Interviewer: An aspartate on one of the target's helices takes hydrogen bonds from both backbone and side chain of an antibody loop. That target is the mitochondrial pentatricopeptide repeat-containing protein At1g62670 from Phtheirospermum japonicum, possibly just one domain of it.

The target sequence is: MFKEGLCELDVVTYGIVIDGLCKAGNVAVAIELLRVMEKRRSCKPDTHIYSMVIDGLCKDRMIDSALKLFDEMSEKDIVPNVVTYSALICGLCNLSRWGEVKMLLEKMIDYKS

The starting antibody Fv is: VH: EVHLQQSGPELVKPGASVKMSCKTSGYSSTRYAIHWMKQSHGKSLEWIGGIDVGKLEVTYNQKFKVRATLTVGRSSSTAYMDLRSLTSEDSAVYYCVRVHHGITPILTVWGAGTTVTVSS VL: DIVLTQSPGSLTVSLGQRATISCRASESLIENDLNLLHWYQQKPGQSPKLLIYRAYFLNFGIPARFNGSGSGTDFALTINPVEADDVATYFCQQNLRNLWTFGGGTKLEIK

Predicted starting complex, target first:
């Protein structure tokens, strides 16, 4: 008997917890949970989970950690979306890191499709 | 975690060739390049060239272009450098460096180096 | 080829003092508002370790006593305060147009 829904339920559950942790300012714990998810063979983090953690890091002004996670998405063939790019661009603008803003805008235009 | 494993030390005669390897472990996409560096004892680093694994495009330092060949075996995740017509000036540690095609260089990984000794 | 000229070649400081290492490029290293100048630390028998990327930004896990400054053609690495663990050789590196060159290195020693 094969249960395809178990992986999706686990992802949704992790997503609810990670979202709550980020909103409560516990981004470090959210990252630990993301790493737990990555170890699970049947249930990998998706674009939504990465975006929530990236947004939390940007709001905590931990922009280099957020950029690291963004690059990890590419490494794992997880496609960023407009929410991902918006979070990073906002965080970089707040720190006046305009060169990285330009790089992200170029990537966003290339991924517009 | 991504790691680079470089081939073991080489002792060769002048005029010989050497082929070094650099294996990526900890699976990843092909969105990276492998760069090769030479460091003679007590000296700085010299860039030999780089190979884009996804596009299979190679860029050489002109100093090395005649004598160096960079290749990659994508199924084995192994990059190779063939260095020809060795002289005593080629005795050095040779590093491979994996550069992810990303926004930052944070994910860059260095190999431990391959020591090449060219004996007289 | 872009030449990176580091000075001094060696530097001796007391523990707790400031060390400053300069790197001058033969042409501007700015591409798309990014300074493509990076700083590495290398201890004997080890691979180089990235300290600072794009002139200013600390790599993950690097202490805040390391600081990068400069733009265009003139850059500096400052270590303040210098600790015993900082004994190493320091290199600047550029990758403008995907062509890499390194500075000659600066050996840092403690009195």
């Amino acid at each position: 008997m094969f249960k395809e829904g178990l992986c999706e339920l686990d992802v949704v559950t992790y997503g609810i917890v990670i979202d709550g942790l980020c909103k409560a300012g516990n981004v470090a714990v959210a990252i630990e949970l993301l790493r737990v998810m990555e170890k699970r063979r049947s249930c990998k983090p998706d674009t939504h989970i990465y975006s929530m953690v990236i947004d939390g890091l940007c709001k905590d002004r931990m922009i280099d950690s957020a950029l690291k996670l963004f690059d990890e998405m590419s490494e794992k063939d997880i496609v960023p979306n407009v929410v991902t790019y918006s979070a990073l661009i906002c965080g970089l603008c707040n720190l006046s890191r305009w060169g990285e803003v330009k790089m992200l805008l170029e990537k966003m235009i290339d991924y517009k499709s | 975690e991504v790691h680079l494993q470089q081939s073991g030390p080489e002792l060769v005669k002048p005029g010989a060739s050497v082929k070094m390897s650099c294996k990526t472990s900890g699976y990843s996409s092909t969105r990276y390049a492998i760069h090769w560096m030479k460091q003679s004892h007590g000296k700085s680093l010299e860039w030999i060239g780089g190979i884009d694994v996804g596009k299979l495009e190679v860029t050489y330092n002109q100093k090395f272009k005649v004598r160096a060949t960079l290749t990659v075996g994508r199924s084995s995740s192994t990059a190779y450098m063939d260095l020809r017509s060795l002289t005593s000036e080629d005795s050095a540690v040779y590093y491979c460096v994996r550069v992810h095609h990303g926004i930052t260089p944070i994910l860059t990984v260095w190999g431990a180096g391959t020591t090449v000794t060219v004996s007289s | 080829d872009i030449v990176l000229t580091q000075s001094p070649g060696s530097l001796t400081v007391s523990l707790g003092q400031r060390a400053t290492i300069s790197c001058r490029a033969s042409e501007s290293l700015i591409e798309n508002d990014l300074n493509l100048l990076h700083w590495y630390q290398q201890k004997p028998g080890q691979s180089p370790k990235l300290l600072i990327y794009r002139a200013y930004f600390l790599n993950f896990g690097i202490p805040a006593r390391f600081n990068g400054s400069g733009s265009g053609t003139d850059f500096a690495l400052t270590i303040n305060p210098v600790e015993a663990d900082d004994v190493a050789t320091y290199f600047c590196q550029q990758n403008l147009r995907n062509l890499w060159t390194f500075g000659g290195g600066t050996k840092l020693e403690i009195k």

How do they meet?

Designer: All structures and binding outcomes here come from computation rather than measurement. Binder residues carry H: or L: for the heavy or light chain, target residues have no prefix, and numbering is sequential along each chain.

The aspartate is D71, hydrogen-bonded to H:I103 and H:T104 in CDR-H3. Nearby, L67, F70, M103 and L104 form a hydrophobic patch, with charged residues around it.

Interviewer: What happens with L:Y53D, in the framework beside CDR-L2?

Designer: The calculation strongly disfavors it, so the starting design remains the incumbent, our best so far. L:Y53 hydrogen-bonds to D64, whereas the variant has no reliable predicted placement. Aspartate is shorter than tyrosine and probably brings unwelcome negative charge toward D64.

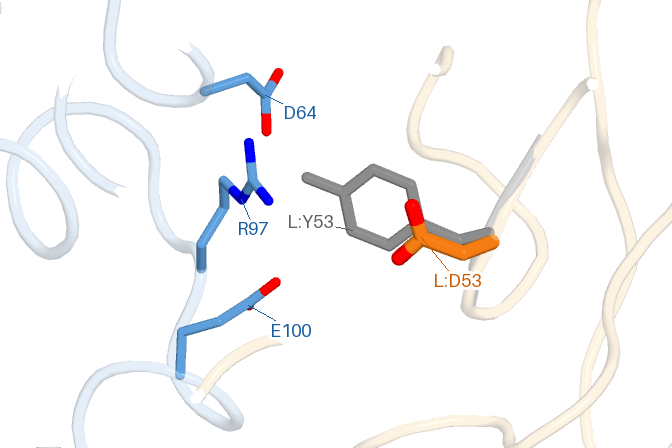
L:Y53D is laid onto the earlier design's pose near D64, R97 and E100, with the old side chain gray, the new one orange and target residues blue. Throughout, dashed lines are the polar contacts of just the one model drawn; the text counts only contacts that most of the models share.

Interviewer: And H:I103A with H:L107S, both in CDR-H3?

Designer: That pair is heavily disfavored. In the incumbent, H:I103 nestles against the hydrophobic patch and K107, while H:L107 lies against K68, D71 and E72. The variant cannot be placed with confidence. Both substitutions remove nonpolar bulk, so lost packing is plausible, but their effects cannot be separated.

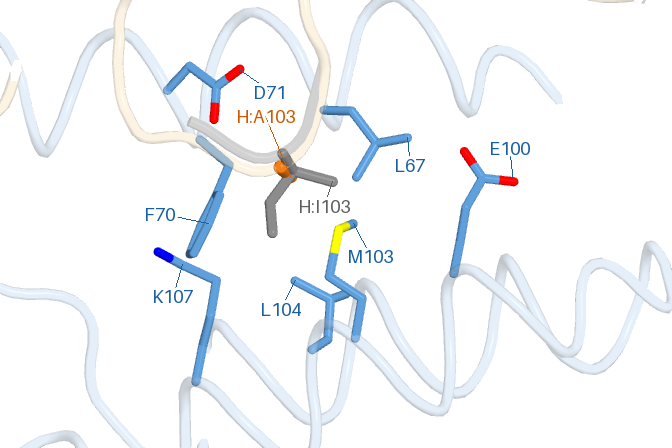
H:I103A is shown with L67, F70, D71, M103, L104 and K107.

Interviewer: What about H:R31K in CDR-H1 with L:N32D in CDR-L1?

Designer: This variant is favored by the calculation and becomes the incumbent. H:K31 keeps the arginine's salt bridge to D77. L:N32 only grazes G99, K102 and E106, but L:D32 rests against K102 and forms a salt bridge with it. That pairing may outweigh repulsion from nearby E106, although neither substitution is assessed alone.

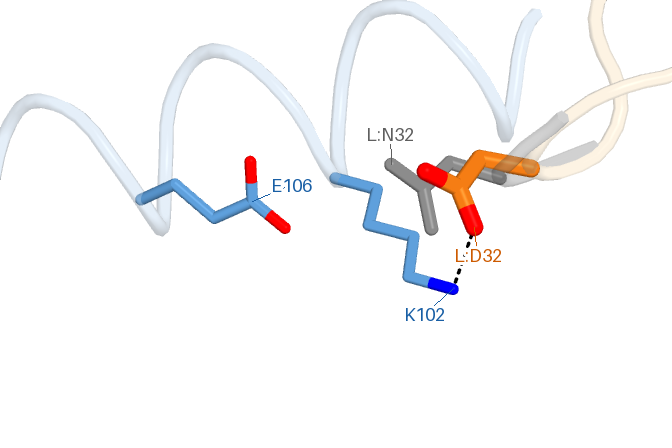
L:N32D appears beside K102 and E106.

Interviewer: How does H:L107N fare alongside L:Y53R?

Designer: It is sharply disfavored, and no dependable arrangement emerges. Asparagine puts a polar amide where leucine meets K68, D71 and E72, and arginine replaces the tyrosine bonded to D64. A positive charge might seem suited to that aspartate, but any benefit is invisible in this pairing.

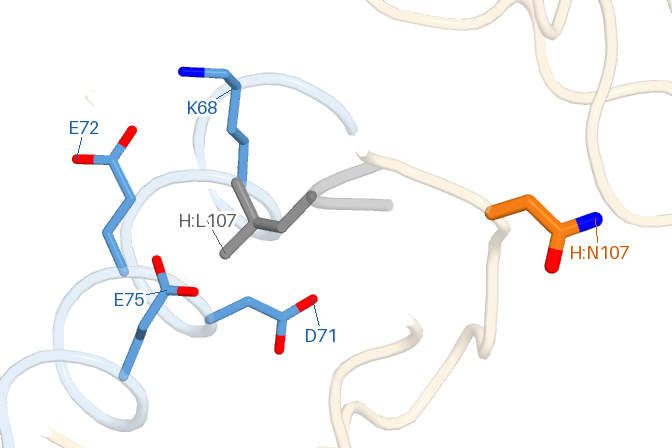
H:L107N is overlaid on the earlier design's pose, with K68, D71, E72 and E75.

Interviewer: Suppose H:I103L is combined with L:Y53N?

Designer: The calculation disfavors that by a wide margin. H:I103 touches the hydrophobic patch, E100 and K107, and L:Y53 bonds to D64, but the replacements' contacts are uncertain. Leucine's different branching may fit poorly, or asparagine may be too short to reach D64, or both.

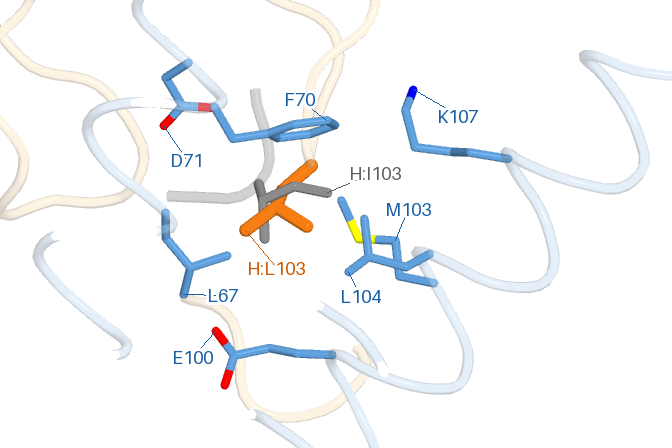
H:I103L is drawn among L67, F70, E100, M103, L104 and K107.

Interviewer: What comes of H:L107I with L:L34F, in CDR-L1?

Designer: They are strongly disfavored together. The incumbent's L:L34 sits against G99 and M103, and H:L107 against K68, D71 and E72, while the variant has no trustworthy pose. Both positions stay hydrophobic, which suggests a problem of shape: phenylalanine is bulkier, and isoleucine branches closer to the backbone.

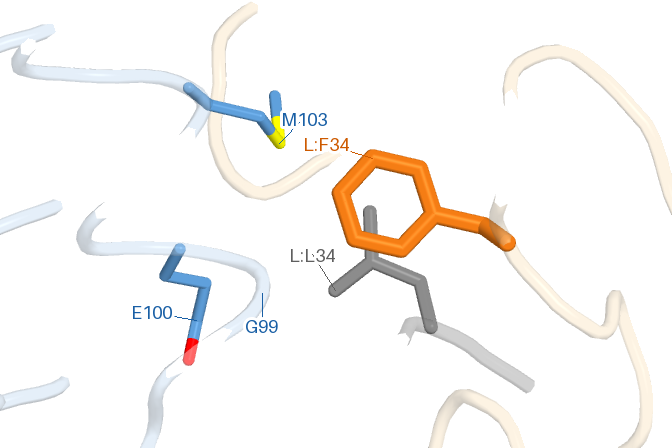
L:L34F is shown with G99, E100 and M103.

Interviewer: And L:A55E alone, in CDR-L2?

Designer: It is greatly disfavored by the calculation. L:A55 has no persistent contact with the target, and the variant's placement is unresolved, so contacts do not explain this. A larger, charged side chain might disturb the loop itself.

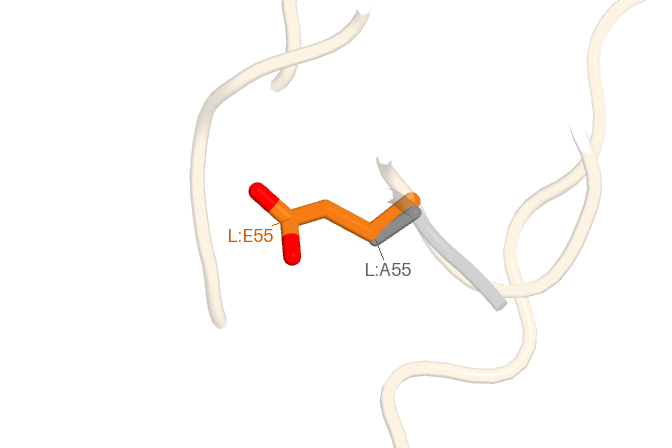
L:A55E is shown with no target residue close enough to draw.

Interviewer: What about H:Y27E in CDR-H1 with H:I106T in CDR-H3?

Designer: The calculation favors the pair, and both carry forward. H:Y27 leans on K76, whereas H:E27 has no steady partner. H:I106 lies against K68, which H:T106 only brushes, and H:H100 loses its packing against D71. These losses do not explain the gain. One guess is that more polar side chains suit these lysine-bearing surroundings.

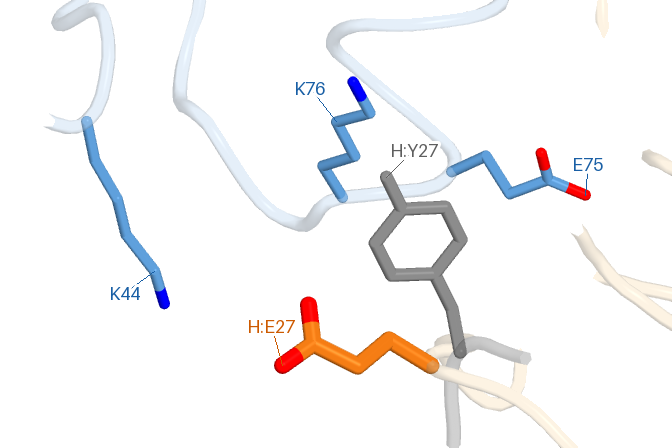
H:Y27E appears with K44, E75 and K76.

Interviewer: How does L:F57I, in CDR-L2, compare?

Designer: It is favored and joins the incumbent. The phenylalanine rests on R97, while the isoleucine rests on D64, and H:T106 now settles against K68. The smaller, branched side chain may let the binder sit more comfortably along the helix bearing D64 and K68.

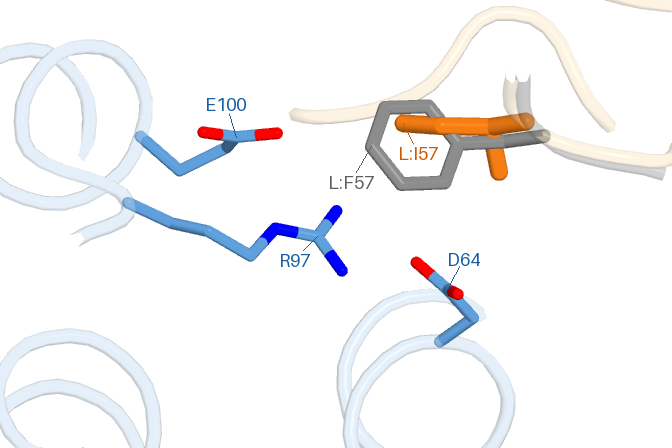
L:F57I is drawn with D64, R97 and E100.

Interviewer: What follows from H:T104V in CDR-H3 with L:L34G?

Designer: That variant is heavily disfavored, with no convincing pose. H:T104 touches L67 and hydrogen-bonds to D71 through both backbone and side chain. Valine is similar in shape but lacks the hydroxyl, while glycine removes the side chain that covers G99 and M103. Either loss could be responsible.

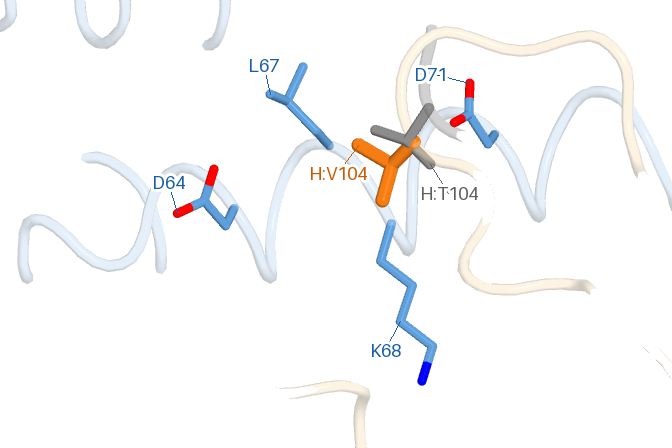
H:T104V is shown with D64, L67, K68 and D71.

Interviewer: And H:S29H, in CDR-H1?

Designer: The calculation is essentially indifferent, so serine stays. H:S29 lies against E75. Histidine keeps that contact and adds hydrogen bonds to the backbone and side chain of E75, and H:H100 also gains one to E75. Such bonds may only repay the cost of displacing water from polar groups.

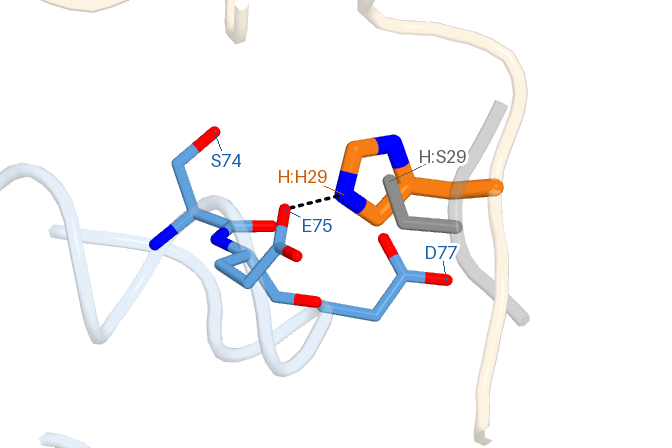
H:S29H appears beside S74, E75 and D77.

Interviewer: What about H:S28T in CDR-H1 with H:H101L in CDR-H3?

Designer: The pair is neither favored nor disfavored, and the incumbent stands. H:S28 has no lasting contact, H:T28 just grazes D77, and H:S29 gains a hydrogen bond to D77. H:H101 and H:L101 both bond to K107 through their backbone, which may explain why that swap is tolerated.

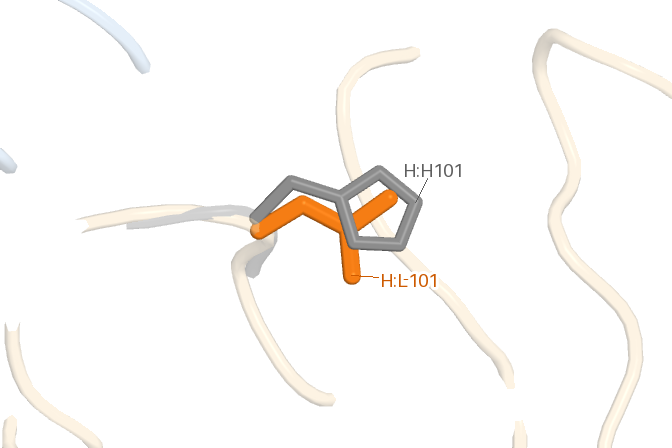
H:H101L is shown with no target residue near enough to include.

Interviewer: How does H:L107G do with L:F60Y, in CDR-L2?

Designer: The calculation strongly disfavors it. H:L107 now lies against D71, E72 and E75, and glycine keeps no steady contact there. L:Y60 meets K68 just as L:F60 does. Elsewhere, L:R54 gains packing against M103, and H:I103 loses its contact with E100. The missing leucine is the likelier cause, though this pair does not isolate it.

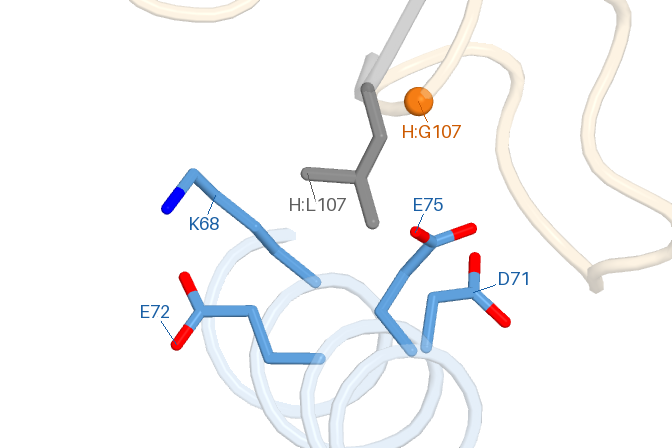
H:L107G is drawn with K68, D71, E72 and E75.

Interviewer: And H:T104Y with L:D33T, in CDR-L1?

Designer: That combination is disfavored by a large margin, and its placement is uncertain. Tyrosine probably crowds the space where threonine touches L67 and bonds to D71. L:D33 only skims W98 and G99 in the incumbent, but losing its charge could also matter.

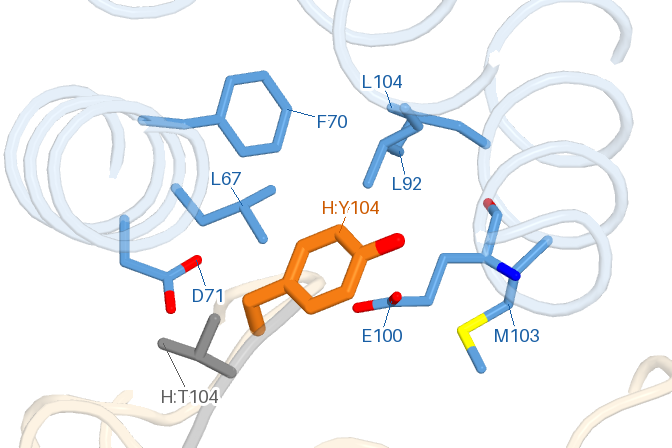
H:T104Y is shown among L67, F70, D71, M103 and L104.

Interviewer: Which design comes out best overall?

Designer: The one carrying H:Y27E, H:R31K, H:I106T, L:N32D and L:F57I. The calculation strongly favors it over the start, and its interface is predicted with confidence.

Its sequence is: VH: EVHLQQSGPELVKPGASVKMSCKTSGESSTKYAIHWMKQSHGKSLEWIGGIDVGKLEVTYNQKFKVRATLTVGRSSSTAYMDLRSLTSEDSAVYYCVRVHHGITPTLTVWGAGTTVTVSS VL: DIVLTQSPGSLTVSLGQRATISCRASESLIEDDLNLLHWYQQKPGQSPKLLIYRAYILNFGIPARFNGSGSGTDFALTINPVEADDVATYFCQQNLRNLWTFGGGTKLEIK

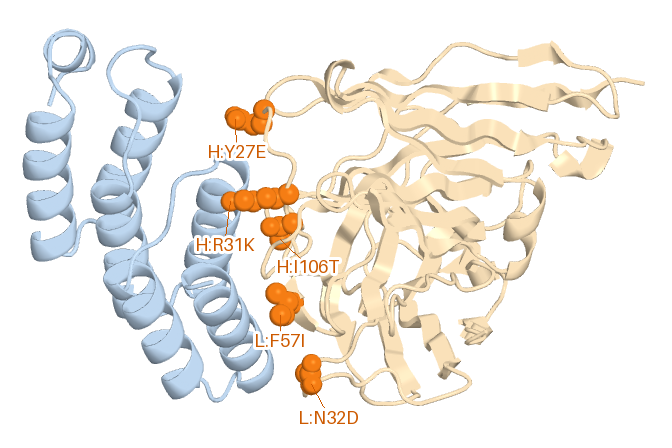
The whole final complex shows the target in pale blue, the binder in pale orange and side chains differing from the start as orange spheres.

Interviewer: So what does this target want from a binder?

Designer: The predictions favor a CDR-H3 core with isoleucine at H:103 on the hydrophobic patch, a small hydroxyl-bearing threonine at H:104 for D71, and leucine at H:107 along D71, E72 and E75. Beside it, L:L34 covers G99 and M103. The evidence from changing these positions comes entirely from paired substitutions.

Around that core, the favored design matches charges: H:K31 with D77, H:R98 with E75, L:R54 with E100, and L:D32 with K102. Isoleucine is preferred to phenylalanine at L:57, and the polar H:E27 and H:T106 are favored together, while extra hydrogen bonds near E75 and D77 bring no clear predicted gain.

The predictions argue against shrinking or reshaping the core side chains, even conservatively, and against glutamate at L:55. They also favor keeping tyrosine at L:53, although its bond to D64 is absent from the final model.